Nanobody substitutions against an SCP2 domain-containing protein

The target is an SCP2 domain-containing protein from Euteleostomi, possibly a single domain of it: MNLQMKIKEKNKASRPTKSNPPDGTAVTVVSASDHASANADGLQSDKIFEEISRCVHKTGDQLVSKVNAVFQWDIMDGGKIVAQWTLDLKTGSGEVYRGASRKPANTMFILSEHDFMELALGKIKPQKAFLIGKVKVKGNLLLSHKLETILKEYMKG

The starting nanobody (VHH), numbered sequentially along the chain as the target is: EVQLVESGGGLVQPGGSLRLSCAASDYDLSKFDSGWYRQAPGKGREFVAAIMPKDTTYYADSVKGRFTISRDNSKNTVYLQMNSLRAEDTAVYYCAAIDEKTTAFYYWGQGTQVTVSS

Modelled complex:
């Protein structure tokens, strides 16, 4: 699996899943384990976060050491939040989960599902997406650049 | 060293107009992505408008139809024409630019104050 997955679209809502158990593939299958609600299985972005979760599961100690921060995404469609995801690279060996961050996020990203997928597929560079307003960044912008560099390094397809 | 200098801010009544300018030294703005951001008191910086090297433009929904970004290459200057100003447009306006190739820095100006008040 890689960041360039092609996934059929669904118009279902999703729901937060359980936090991080030790099993490698199922923990962050956030919705693929059928715990979905408002947005389960409908969003291509969900698959990207599942890939990030697998990366964190395998290399989280290194990611936490290098990043030491908490990130939240608000995925938007039509002005409404259709998914929220948190990447905690500060606590323990790291964790990815649905929903708003449980600890204060150092950086928040607010962008549409479409724009998120263009970023994940490499169709637009993160710096350009920020400059032209496709992603709103709240909090520490330098951490957003750091995260992008490190995820690129650790999430080779 | 790259410097961006904003000008054209001021106090204006609702419904009025202002034109902001962003002049650059030490590099050619026509070859870079440029834009305008704003920051109201107690808020983060908010995207306003951007212009790409081939004059493709982007606008925040809140300013679409009222603001126009443009560039004059002979003056190495990017402009923001602001019409039909509203109280919620009150903010410090910042010019920003980025080299697509390096993406190492956003270059920011020091800002110019726009105040819309009756």
């Amino acid at each position: 699996m890689n960041l360039q997955m092609k996934i059929k679209e669904k118009n279902k809502a999703s729901r937060p899943t359980k936090s991080n158990p030790p099993d490698g593939t199922a923990v962050t299958v956030v919705s693929a384990s059928d715990h979905a609600s408002a947005n389960a299985d409908g969003l291509q972005s969900d698959k990207i976060f599942e890939e990030i979760s697998r990366c964190v599961h395998k290399t989280g100690d290194q990611l936490v050491s290098k990043v030491n921060a908490v990130f939240q995404w608000d995925i938007m469609d039509g002005g409404k939040i259709v998914a929220q995801w948190t990447l905690d690279l500060k606590t323990g060996s790291g964790e990815v989960y649905r929903g708003a961050s449980r600890k204060p996020a150092n950086t928040m990203f607010i962008l549409s599902e479409h724009d998120f997928m263009e970023l994940a597929l490499g169709k637009i560079k993160p710096q350009k997406a920020f400059l032209i307003g496709k992603v709103k960044v709240k909090g520490n912008l330098l951490l957003s650049h750091k995260l992008e560099t490190i995820l690129k390094e650790y999430m080779k397809g | 060293e790259v410097q961006l200098v904003e000008s054209g801010g001021g106090l204006v009544q609702p419904g009025g107009s202002l034109r902001l300018s962003c002049a650059a030294s030490d590099y050619d703005l026509s070859k870079f992505d440029s834009g305008w951001y704003r920051q109201a008191p107690g808020k983060g910086r908010e995207f306003v408008a951007a212009i790409m090297p081939k004059d493709t433009t982007y606008y925040a929904d809140s300013v679409k139809g009222r603001f126009t970004i443009s560039r004059d290459n002979s003056k190495n200057t990017v402009y923001l024409q602001m019409n039909s100003l509203r109280a919620e447009d009150t903010a410090v306006y910042y010019c920003a630019a980025i080299d697509e190739k390096t993406t190492a820095f956003y270059y920011w100006g020091q800002g110019t104050q726009v105040t819309v008040s009756s």

All structures and binding effects here are model predictions, and experiments might show something different.

Step 1 is A96D, in CDR3 of the binder. The starting design is the reference, and since the model cannot place it reliably on the target, A96 has no contacts to assign. The substitution is predicted to be harmful. The variant has no reliable placement either, so contacts cannot explain the result.

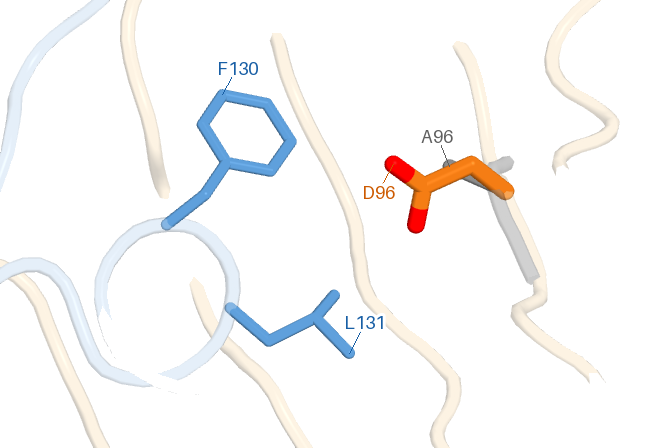
A96D near target F130 and L131, with the earlier binder overlaid on the new pose, the old side chain in gray, the new one in orange and target residues in blue. These views use one predicted model apiece and draw its polar contacts as dashes; only those that persist from model to model count as bonds in the text.

Step 2, I98K, puts a long, positively charged side chain in place of a CDR3 isoleucine that has no known partners. Predicted binding is reduced. The binding mode remains uncertain, and any structural reason would be a guess.

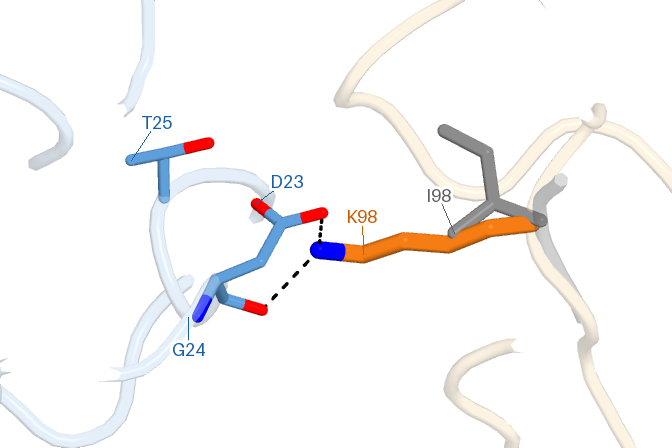
I98K with target D23, G24 and T25, the earlier binder overlaid on the new pose.

Step 3 is Y58W, which enlarges an aromatic residue in CDR2, again with no dependable contacts to start from. The variant underperforms in silico. The larger ring does not settle the binder on any site, and the cause of the decline is unclear.

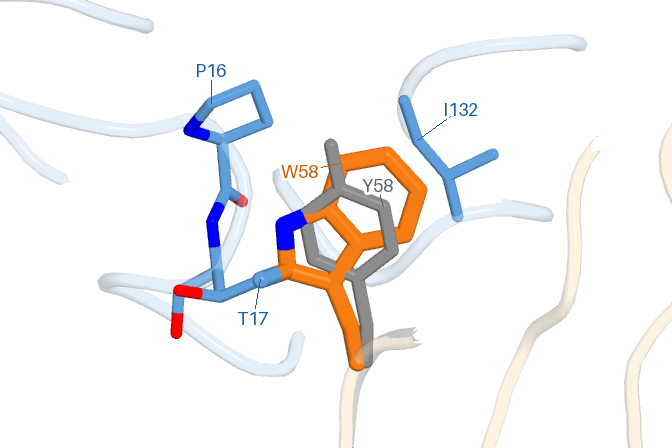
Y58W with target P16, T17 and I132, the earlier binder overlaid on the new pose.

Step 4, I98N, exchanges the same unplaced CDR3 isoleucine for a small polar amide. This is expected to hurt, and the complex is still poorly defined. Both lysine and asparagine fall below isoleucine, which tentatively suggests a preference for a hydrophobic side chain here.

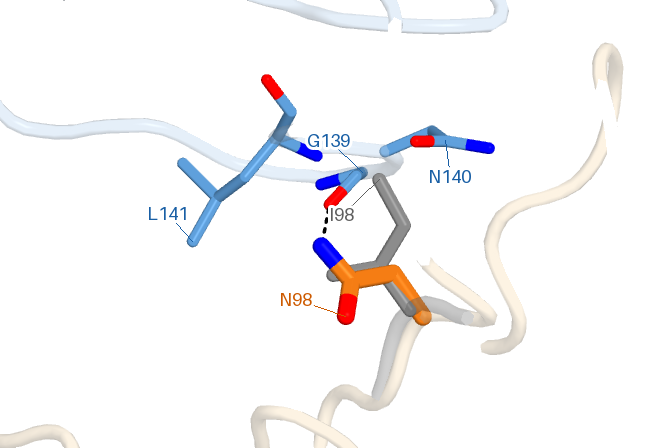
I98N with target G139, N140 and L141, the earlier binder overlaid on the new pose.

Step 5 is I98L, which keeps the size and nonpolar character of that isoleucine and moves its branch one carbon farther from the backbone. The substitution is predicted to stabilize the complex greatly. The binder now adopts a well-defined pose, with L98 lying against Q127, K128 and L131 on a target helix. Leucine probably fits against L131 and the aliphatic parts of its polar neighbors in a way that beta-branched isoleucine cannot, so shape seems to matter as well as hydrophobicity. The I98L design becomes the reference.

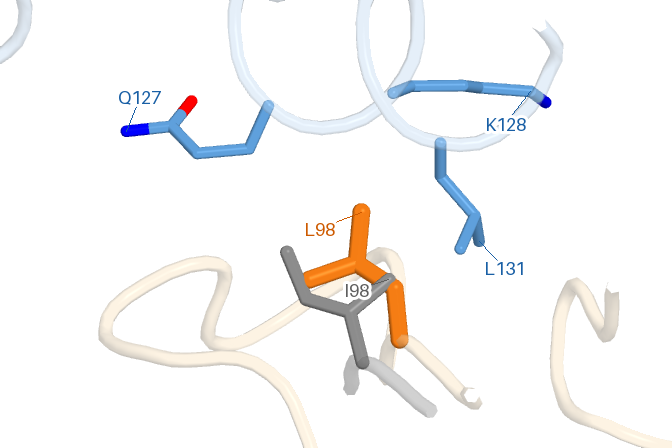
I98L with target Q127, K128 and L131.

Step 6, A96Q, lengthens a binder residue that only grazes target L131 in the reference. Predicted binding is reduced. Q96 makes no more contact with L131 than alanine does, the binder shifts, and its M52 comes to rest on target I132. A likely reading is that a polar amide is poorly suited to this nonpolar spot and the added contact does not compensate.

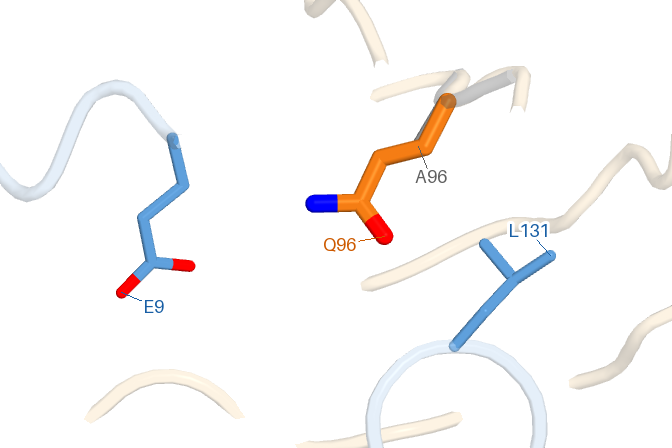
A96Q with target E9 and L131, the earlier binder overlaid on the new pose.

Step 7 is D33S, in CDR1. The aspartate sits against target K128 and forms a salt bridge with it. The substitution is predicted to destabilize the complex. Serine only brushes K128 and L131, and the pose moves. Being shorter and neutral, it cannot replace the charge pair, which probably helps hold the binder in register on the helix.

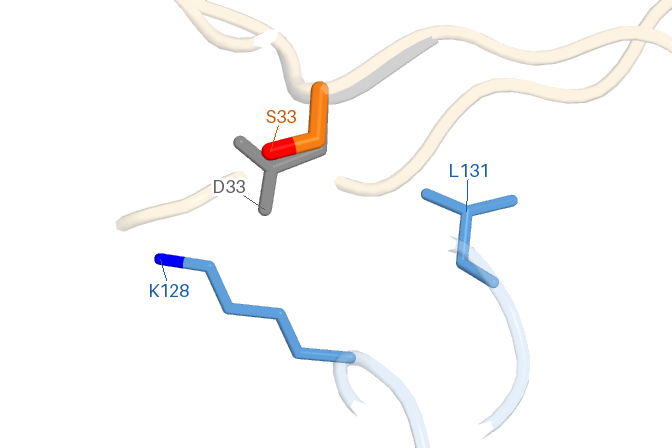
D33S with target K128 and L131, the earlier binder overlaid on the new pose.

Step 8, T103R, changes a CDR3 threonine that has only marginal contact with target K125. The variant underperforms badly in silico, and the model can no longer dock it with confidence. Arginine would bring a bulky positive group close to a lysine, so repulsion or a disturbed loop is plausible, though there is no reliable structure to confirm either.

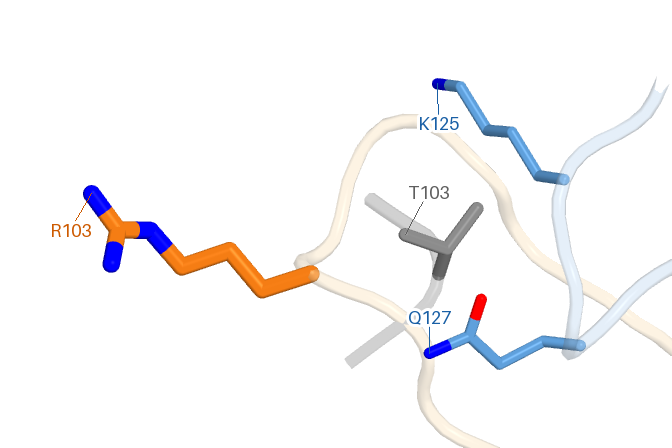
T103R with target K125 and Q127, the variant overlaid on the reference pose.

Step 9 is A50K, in CDR2, where the alanine methyl rests on target I132. This is predicted to be very harmful, and the defined pose is lost. The close approach to I132 probably leaves little room for lysine, whose charge would also be costly to bury against a hydrophobic surface.

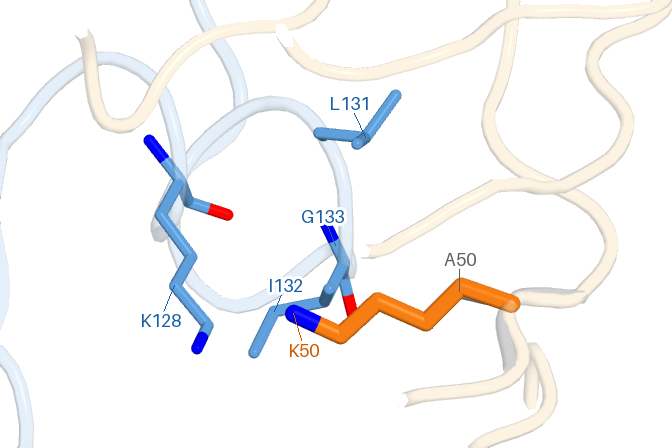
A50K with target K128, L131, I132 and G133, the variant overlaid on the reference pose.

Step 10, S34G, removes a CDR1 side chain that makes only faint contact with target L131. The change is expected to hurt. Glycine keeps that faint contact, but framework Y37 of the binder loses its hydrogen bond to the L131 backbone. The effect may be indirect, with a more flexible strand supporting the neighboring interface residues less well.

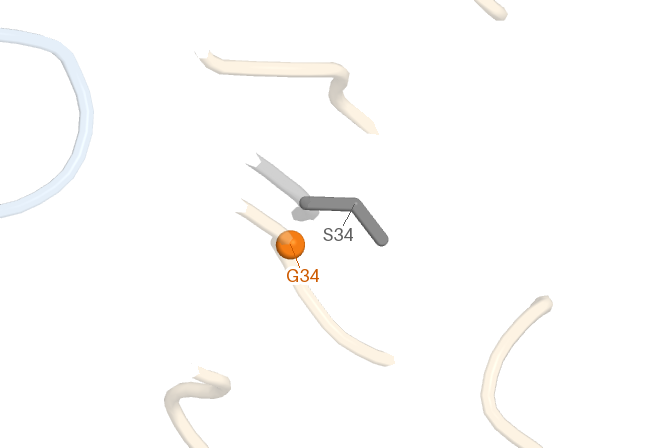
S34G, with no target residue close enough to be drawn.

Step 11 is A96I, a larger, branched hydrocarbon in place of the alanine at the edge of target L131. Predicted binding is improved. I96 packs against both F130 and L131, apparently filling space that alanine leaves empty without the polarity of aspartate or glutamine. The hydrogen bond from binder Y37 to the L131 backbone disappears here too, so a design can lose it and still come out ahead. I98L/A96I is now the reference.

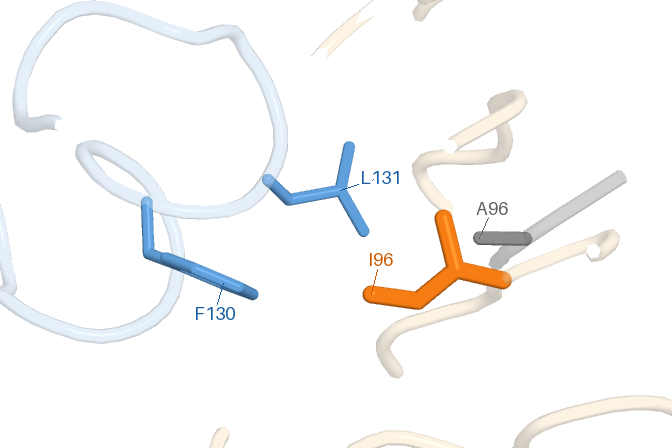
A96I with target F130 and L131.

Step 12, I96Y, puts an aromatic ring where the isoleucine meets target F130 and L131. The substitution is predicted to destabilize the complex severely. Y96 lies against L131 and hydrogen bonds to its backbone, but no longer packs with F130. Elsewhere, binder Y106 loses both its hydrogen bond to the Q127 backbone and its contact with L141, and binder W108 comes off F130. The ring is probably too large for the space and displaces its neighbors, a cost that one new hydrogen bond does not repay.

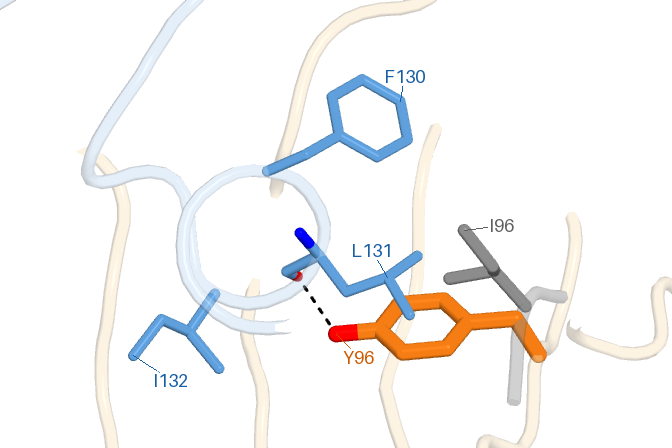
I96Y with target F130, L131 and I132.

Step 13 is I96N, which replaces the same contact with F130 and L131 by a smaller, polar side chain. Predicted binding is sharply reduced. N96 hardly reaches either residue. Binder D33 loses its salt bridge to K128, and binder M52 moves from K128 onto I132. Poor filling at position 96 seems to unsettle the wider interface. Taken together, the variants here point to a nonpolar side chain of medium size.

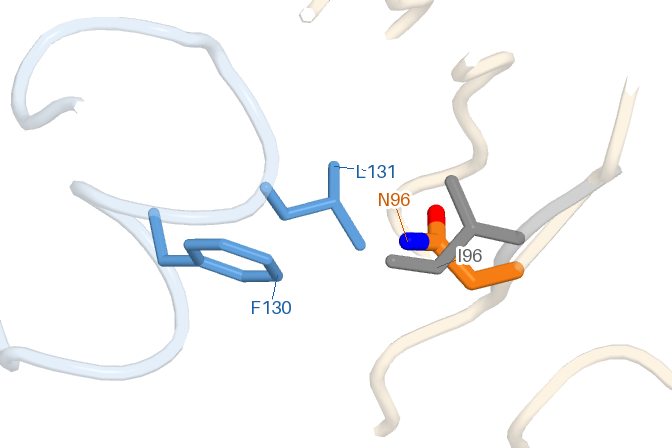
I96N with target F130 and L131.

Step 14, M52D, changes a CDR2 methionine that lies against target K128. It is predicted to be helpful. D52 has only slight contact with K128 and forms no salt bridge. The new contacts arise in CDR3, where F105 packs against target Q127 and H145, and Y106 against L131. A negative charge may suit the surroundings of the lysine, or removing the methionine may let the binder seat more closely, but the contacts do not distinguish these. The substitution is kept, making I98L/A96I/M52D the reference.

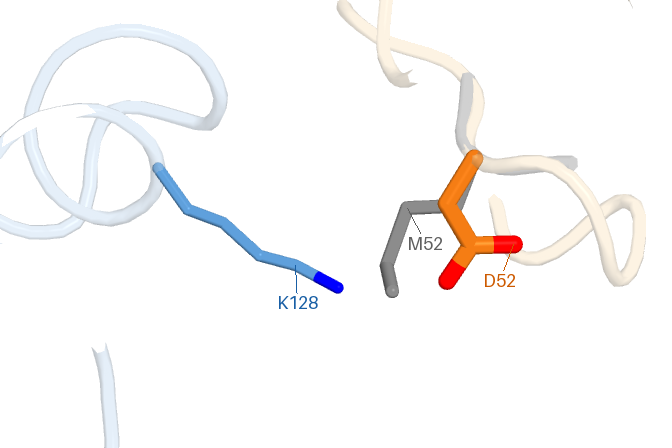
M52D with target K128, the earlier binder overlaid on the new pose.

Step 15 is D99P, at a CDR3 position with no persistent target contact. Predicted binding is essentially unchanged. P99 grazes target Q127, while binder F105 loses its packing on that residue. The loop appears to tolerate proline without gaining from it, and the reference keeps D99.

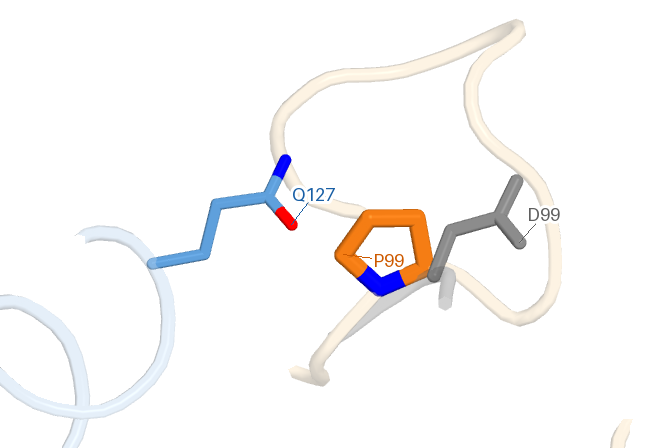
D99P with target Q127.

The best design overall is I98L/A96I/M52D, which far outperforms the starting nanobody in silico and has a confidently modelled interface: EVQLVESGGGLVQPGGSLRLSCAASDYDLSKFDSGWYRQAPGKGREFVAAIDPKDTTYYADSVKGRFTISRDNSKNTVYLQMNSLRAEDTAVYYCIALDEKTTAFYYWGQGTQVTVSS

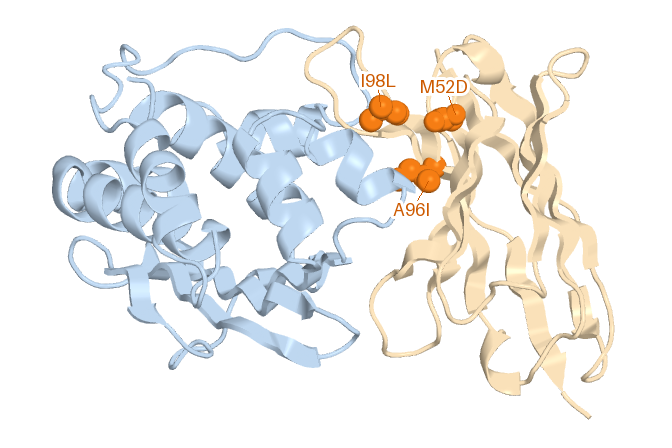
The whole final complex, with the target in pale blue, the binder in pale orange and the side chains that differ from the start as orange spheres.

The predictions favor a binder that covers the hydrophobic helical patch formed by target F130, L131 and I132 with closely fitting nonpolar side chains. Leucine is preferred at binder position 98, against Q127 and L131, and isoleucine at 96, against F130 and L131. Position 50 does better as a small alanine, next to L131 and I132, than as lysine.

Binder aromatics surround this core in the final model. Y37 packs with F130 and L131 and hydrogen bonds to the F130 backbone, F47 covers L131 through G133, Y58 meets I132, and W108 meets F130. F105 lies against Q127 and H145, while Y106 spans Q127, F130, L131, L141 and H145, with hydrogen bonds to H145 and the Q127 backbone. Of these, only Y58 is varied, so their importance is inferred from contacts. Near target K128 the predictions favor acidic residues, with D33 forming the salt bridge and D52 close by.

The predictions argue against polar or charged side chains at 96 and 98, isoleucine at 98, and a ring as large as tyrosine at 96. They also disfavor lysine at 50, arginine at 103 beside target K125, glycine at 34, and giving up the charge at 33.